# Designing a minibinder for a thioredoxin family protein

A tryptophan, with its broad, flat indole ring, sits just before the Cys-Arg-Val-Cys motif of our target, a thioredoxin family protein from Burkholderiales.

Target sequence: MLVACLCAGWCRVCDGYHEVFAALREQHPDWRFVWVDIEDDAELVDDLEVETFPTLLVGRGRELLFIGPLTPQLATAQRLLTSLQDAADPPAEAGPAAKALLARLQSSC

Starting design, a helical minibinder of 68 residues: PSAIIDLLERVYDNALKNPDYSEEEFEYRFYNTMWREIRRNPRLKKYFMSLSSEEKKELIEDFLEERQ

Backbone model:
Amino acid sequence: MLVACLCAGWCRVCDGYHEVFAALREQHPDWRFVWVDIEDDAELVDDLEVETFPTLLVGRGRELLFIGPLTPQLATAQRLLTSLQDAADPPAEAGPAAKALLARLQSSC
Amino acid sequence: PSAIIDLLERVYDNALKNPDYSEEEFEYRFYNTMWREIRRNPRLKKYFMSLSSEEKKELIEDFLEERQ
Repeated sequence: MLVACLCAGWCRVCDGYHEVFAALREQHPDWRFVWVDIEDDAELVDDLEVETFPTLLVGRGRELLFIGPLTPQLATAQRLLTSLQDAADPPAEAGPAAKALLARLQSSC
Repeated sequence: PSAIIDLLERVYDNALKNPDYSEEEFEYRFYNTMWREIRRNPRLKKYFMSLSSEEKKELIEDFLEERQ
């Protein structure tokens, strides 16, 4: 499983989410957790338009399972990750840009 | 540059209309509303994206500090 948080360095909301992300990482030591900055990592983000900060992206290999707003509560994020671990089908709304970002993350990180 | 400050003022004032927001809720609304409005205005987007990440951060945080 790969979990990415999409943020911007100028956004103070993102600063508060580093602790949530670290806690999720501690609960899933065998998963890859990647913090992605839309400006510092612009080559990875490419043409994906990130509408909300923070945004969570979750993939199983090259299969995109989730992209959407990261919830402020750790417990809600934990339940989301657990439910995605068991999910058979990815969300229908995932566009090609989000799938391409996942592919680049699996290839370069 | 005065157009971006005008945007920040409008977004800030709209976020203040709900006095029950915690500081975290206010920041979430302020930053994400600001980002949405910037993305919708090609001239503002061009200007904002021409700034370095540090310049963007200073612009926004200086604005917020002046308003306490």

All structures and binding outcomes here are computed, not measured. Each mutant is made from the current lead and compared with it, beginning with the starting design. Replacements always refer to the binder and carry forward only when a mutant takes the lead.

## 1. Y31M, K56I and K57I

Evaluate these replacements: is the predicted binder better, worse or equivalent?

Result: Far worse.

In the current lead, binder Tyr31 lies across target Trp10, Cys11, Arg12 and Val13. Both binder lysines touch that tryptophan, and Lys56 forms a salt bridge with target Glu39. The mutant cannot be placed reliably on the target. Losing the ring, the charges or both may be responsible.

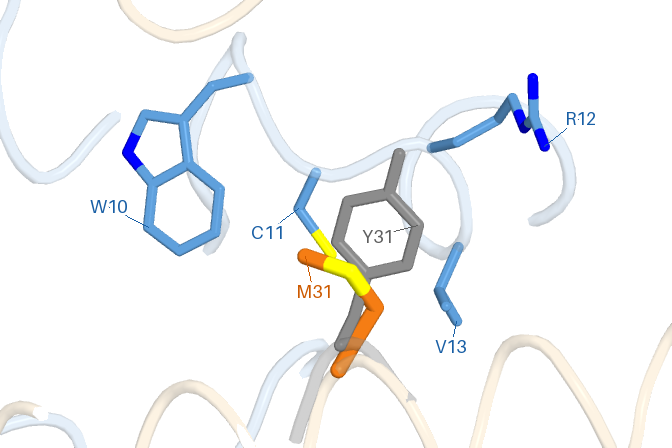
Y31M overlaid on the earlier pose, with the old side chain gray, the new one orange, and target Trp10, Cys11, Arg12 and Val13 blue. Dashes in these pictures mark polar contacts in a single prediction; only those that persist from model to model count as bonds in the text.

## 2. E27Y, F48M and K56L

Is this mutant predicted to be the better binder?

Result: No, it is predicted to be worse.

Binder Tyr27 offers target Arg12 a hydrogen bond in place of a salt bridge. Binder Met48 loses the phenylalanine's contact with target Trp10, while Leu56 still touches that ring but cannot pair with target Glu39. Poorer charge pairing and packing may both contribute.

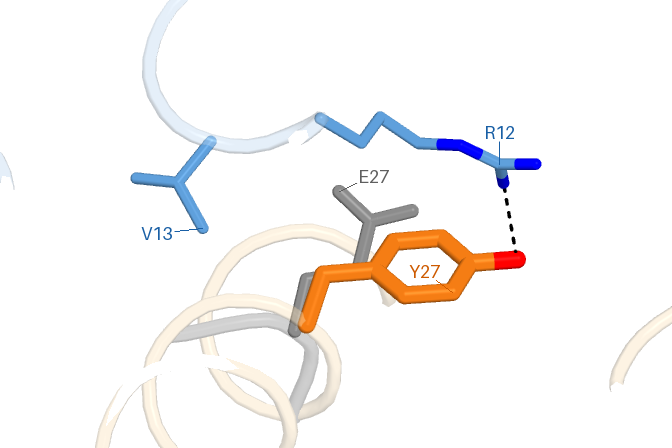
E27Y beside target Arg12 and Val13.

## 3. E27G and K56I

Does this pair sacrifice predicted binding strength?

Result: Yes, modelled strength drops.

The binder's salt bridges from Glu27 to target Arg12 and from Lys56 to target Glu39 disappear. Glycine also tends to destabilize helices, and here it falls in helix 2. Binder Glu61 picks up a salt bridge with target Arg12, apparently without making up the loss.

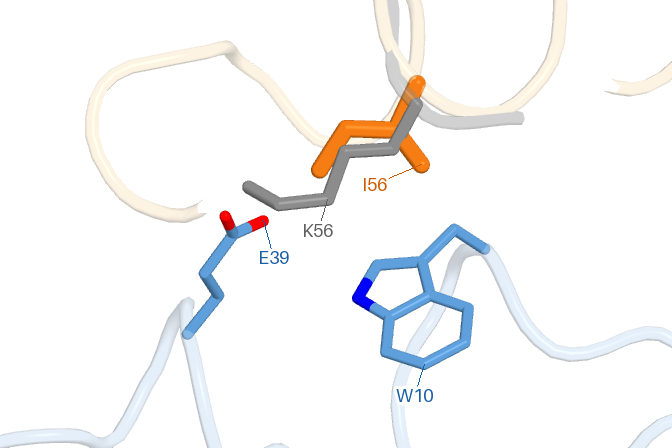
K56I beside target Trp10 and Glu39.

## 4. Y31F, E61M and L64F

Do these replacements reduce predicted binding to the target?

Result: Yes, they reduce it.

Binder Phe31 touches the same target residues as the tyrosine, and binder positions 61 and 64, in helix 4, only graze target Arg12 to begin with. The tyrosine hydroxyl may matter, but the contacts do not explain the decline.

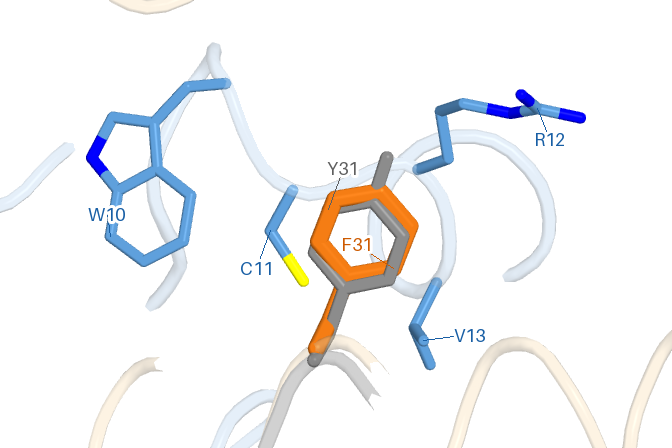
Y31F with target Trp10, Cys11, Arg12 and Val13.

## 5. R39S, K56H and E61D

Evaluate this mutant: is it expected to bind better, worse or equally well?

Result: Worse.

Binder Ser39 gives up the arginine's salt bridge with target Glu49, and binder His56 holds target Glu39 by a hydrogen bond instead of a salt bridge. Target Arg12 switches partners, from binder Glu27 to Asp61. The net loss of charge pairing is a plausible cause.

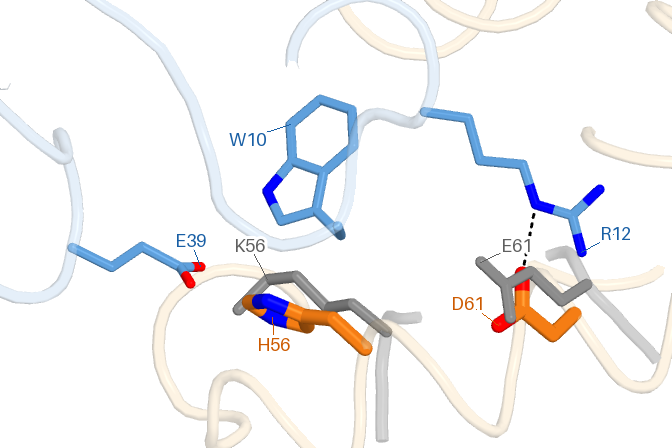
K56H and E61D with target Trp10, Arg12 and Glu39.

## 6. E27D, W35Y and R39L

Is the mutant with these helix 2 replacements predicted to be the better binder?

Result: Yes, it is predicted to be better, and it becomes the current lead.

Binder Asp27 keeps the salt bridge with target Arg12. Binder Tyr35 still meets target Trp10, Glu51 and Phe53, though it loses Ile38 and the hydrogen bond to the Val50 backbone. Binder Leu39 rests against target Glu51 without the arginine's bridge to Glu49.

Meanwhile, binder Tyr28 gains contact with target Val13, Thr71 and Pro72. The smaller side chains may let the helix settle more snugly, but no single replacement can take the credit.

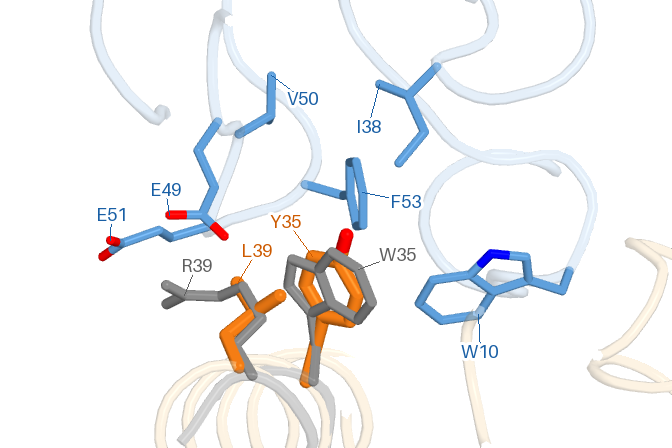
W35Y and R39L with target Trp10, Ile38, Glu49, Val50, Glu51 and Phe53.

## 7. L39R and K56V

Do these replacements sacrifice modelled binding strength?

Result: Yes, the predicted loss is large.

Binder Arg39 regains its salt bridge with target Glu49, but Val56 cannot keep the lysine's bridge with target Glu39. Binder Tyr28 also leaves target Thr71 and Pro72. Salt bridges at different sites seem not to be interchangeable, especially when packing shifts too.

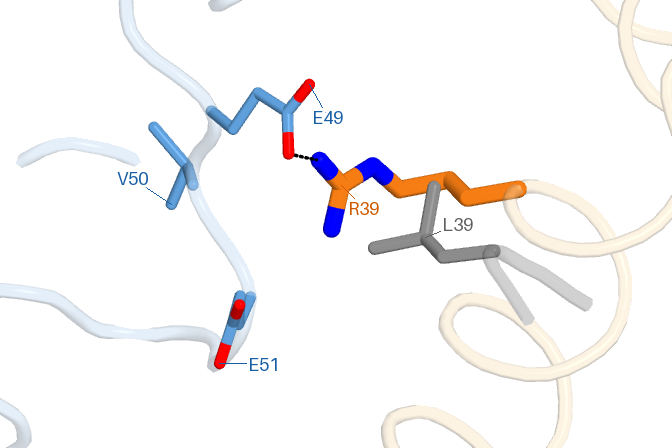
L39R beside target Glu49, Val50 and Glu51.

## 8. D27A, L39F and K45D

Does this combination reduce computed binding?

Result: Yes, it reduces it sharply.

No dependable binding arrangement emerges. In the current lead, binder Asp27 pairs with target Arg12, Leu39 touches target Glu51, and Lys45 in helix 3 pairs with target Glu49. The mutant removes both charge pairs, and its Asp45 could repel that last glutamate.

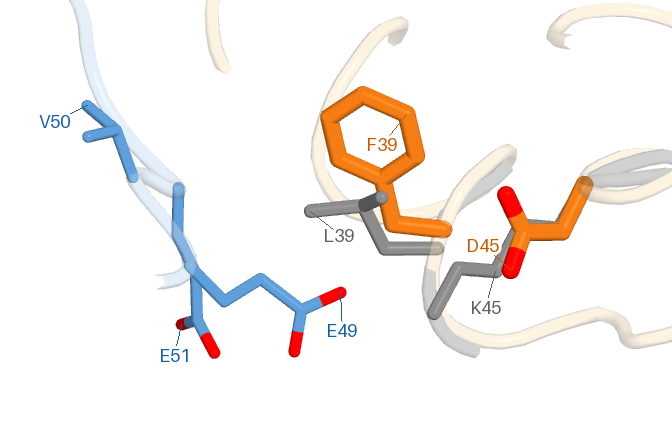
L39F and K45D overlaid on the earlier pose, with target Glu49, Val50 and Glu51.

## 9. D27T, Y31L and N32E

Evaluate this set: is predicted binding better, worse or equivalent?

Result: Far worse.

The mutant's position on the target is uncertain, so the old contacts are our only guide. The binder gives up the acid facing target Arg12, the ring against target Trp10, and Asn32, which hydrogen bonds to the target's Phe53 backbone. Unlike asparagine, a charged glutamate side chain cannot donate a hydrogen bond, and it may suit this spot poorly.

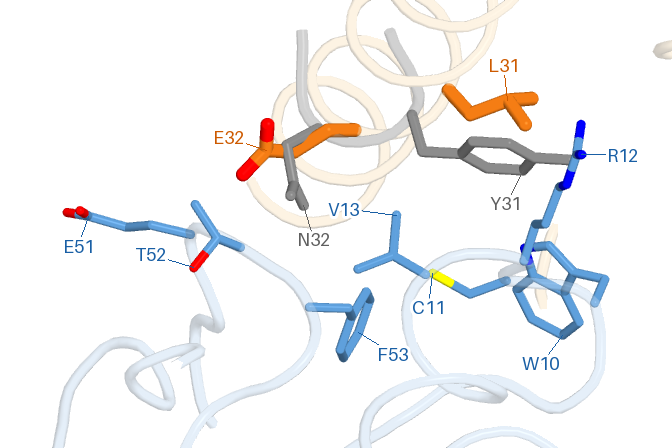
Y31L and N32E with target Trp10 through Val13 and Glu51 through Phe53.

## 10. D27E, Y35K and K57W

Is this mutant predicted to bind better than the current lead?

Result: No, it is predicted to be much worse.

The complex is too uncertain to show new contacts. D27E restores an acid that pairs with target Arg12 in the starting design, so suspicion falls more on the other replacements. Y35K puts a charge where a ring meets target Trp10 and Phe53, and K57W adds bulk beside that same tryptophan.

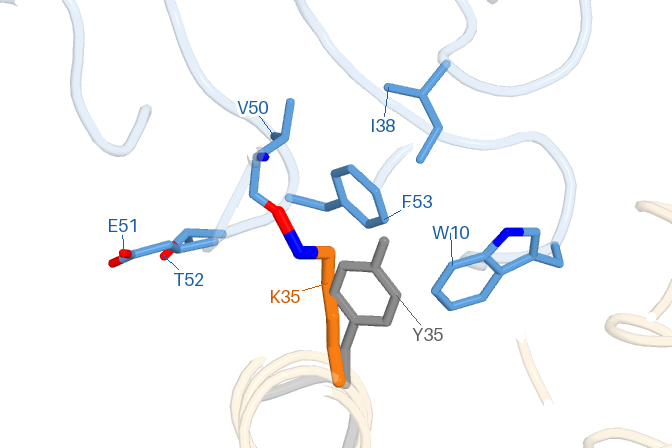
Y35K with target Trp10, Ile38 and Val50 through Phe53.

## 11. Y31M, Y35V and R36N

Does this trio sacrifice expected binding strength?

Result: Yes, a great deal of it.

Binder Met31 and Val35 still touch target Trp10, but binder Met34 and Ile60 no longer do. Binder Asn36 loses the arginine's hydrogen bond to target Thr52 and scarcely reaches Glu51. The aromatic rings may supply a shape that hydrophobicity alone cannot, although their effect is not separated from that of R36N.

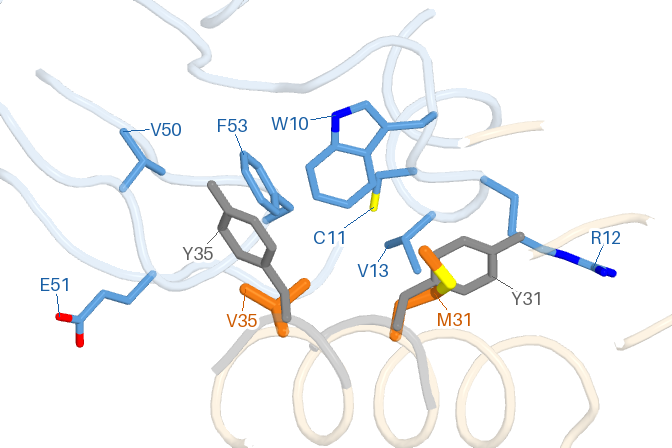
Y31M and Y35V with target Trp10 through Val13, Val50, Glu51 and Phe53.

## 12. E37Q, S53T and E54K

Do these replacements reduce modelled binding?

Result: No, they increase it, and this mutant becomes the current lead.

In helix 4, binder Thr53 keeps the serine's hydrogen bond to target Glu39 and adds contact with target Gly9 and Trp10. Threonine's extra methyl group offers packing without giving up the hydroxyl. That is a plausible reason, though binder Gln37 and Lys54, which make no lasting target contact, may also contribute.

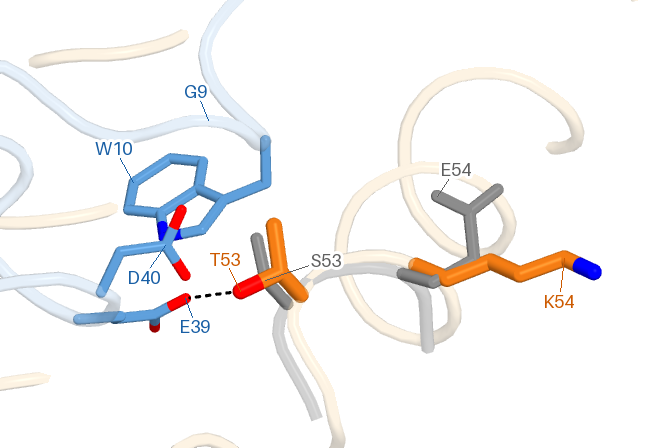
S53T and E54K with target Gly9, Trp10, Glu39 and Asp40.

## 13. R36N and K57W

Evaluate this pair: is the modelled binder better, worse or equivalent?

Result: Far worse.

Binder Trp57 still touches target Trp10 but lacks the lysine's salt bridge with target Asp15. Binder Asn36 hydrogen bonds to the target's Glu51 backbone, where arginine lies along that residue and bonds to target Thr52. Both replacements remove positive charge near target acids, which may explain the loss.

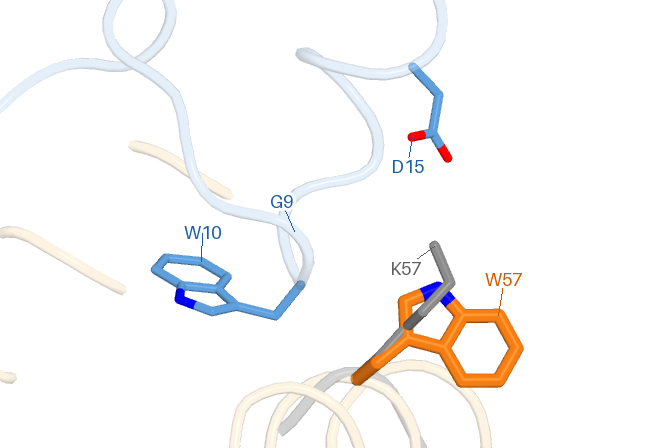
K57W beside target Gly9, Trp10 and Asp15.

## 14. D27N and L39F

Is this double mutant predicted to be the better binder?

Result: No, it is predicted to be far worse.

Binder Asn27 resembles aspartate in size but has no charge, and the salt bridge to target Arg12 goes. Binder Phe39 leans on target Glu49 instead of Glu51, while binder Lys45 loses its bridge to Glu49. A new pairing of binder Glu61 with target Arg12 apparently cannot compensate.

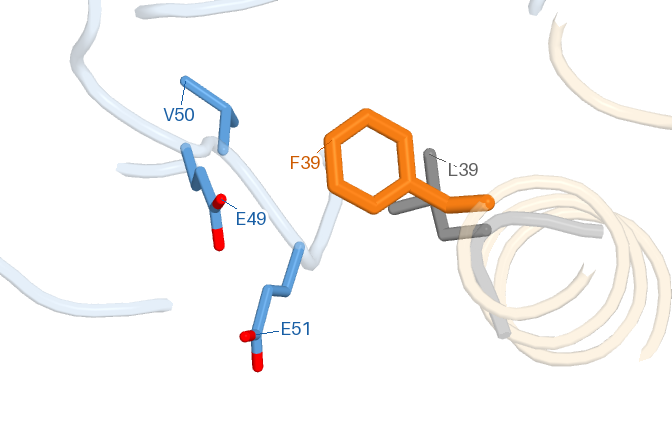
L39F beside target Glu49, Val50 and Glu51.

## 15. P1S and A15L

Does this pair sacrifice computed binding strength?

Result: No, predicted strength improves, and the mutant becomes the current lead.

Neither the binder's first residue nor position 15 in helix 1 makes sustained contact with the target, before or after. Leucine might improve the binder's own packing, but the interface contacts leave the gain unexplained.

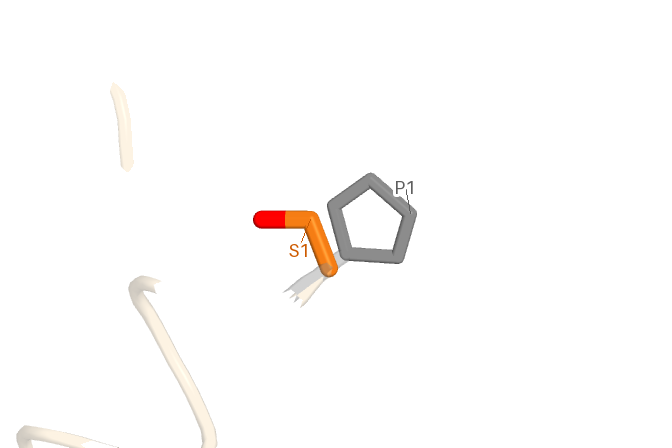
P1S, with no target residue near enough to draw.

## 16. Y31R, L39R and K57L

Does this combination reduce predicted binding?

Result: Yes, it reduces it greatly.

Binder Arg31 touches only target Arg12, a like charge, abandoning Trp10, Cys11 and Val13. Binder Leu57 cannot pair with target Asp15, and binder Asp27 loses its bridge to target Arg12. These losses seem to outweigh new bridges from binder Arg39 to target Glu49 and from binder Glu61 to target Arg12.

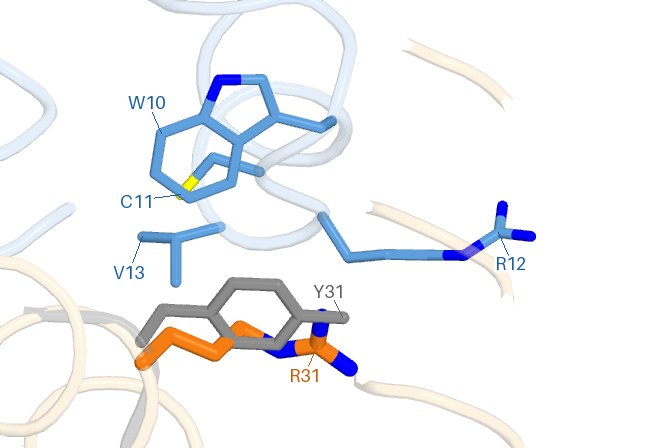
Y31R with target Trp10, Cys11, Arg12 and Val13.

## The final design

Mutant 15 is the best overall, with a confidently modelled interface and far better predicted binding than the start. It carries E27D, W35Y and R39L from mutant 6, E37Q, S53T and E54K from mutant 12, and its own P1S and A15L.

Final sequence: SSAIIDLLERVYDNLLKNPDYSEEEFDYRFYNTMYRQILRNPRLKKYFMSLSTKEKKELIEDFLEERQ

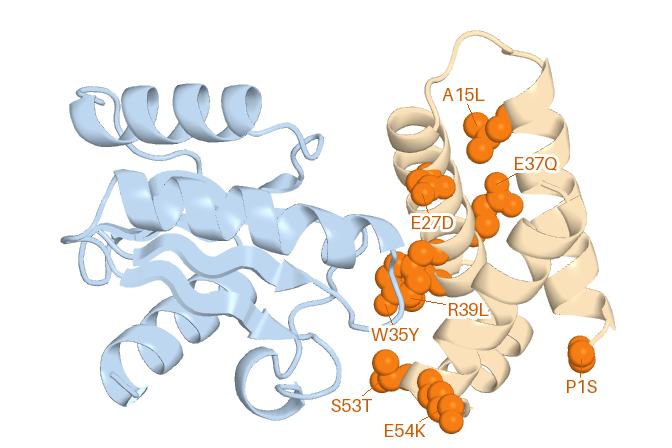
The whole final complex, with the target pale blue, the binder pale orange and side chains that differ from the start as orange spheres.

## What this target wants from a binder

Because every mutant combines replacements, preferences at single positions are inferences. The predictions favor surrounding target Trp10 with binder Tyr31, Met34, Tyr35, Phe48, Thr53, Lys56, Lys57 and Ile60. The best designs have tyrosines at 31 and 35 and a small, hydroxyl-bearing threonine at 53. Binder Tyr28 extends the packing to target Val13 and Leu70 through Pro72, and a leucine at binder position 39 rests against target Glu51.

Around this core, the predictions favor matched charges: binder Asp27 with target Arg12, and binder Lys45, Lys56, Lys57 and Arg40 with target Glu49, Glu39, Asp15 and Glu51, respectively. Binder Asn32 and Arg36 add hydrogen bonds to the target's Phe53 backbone and Thr52.

They disfavor nonaromatic residues at binder positions 31 and 35, a neutral residue at 27, asparagine at 36 and phenylalanine at 39. They also argue against hydrophobic replacements for binder Lys56 and Lys57, since each lysine can both lie against the target's tryptophan and pair with a nearby acid.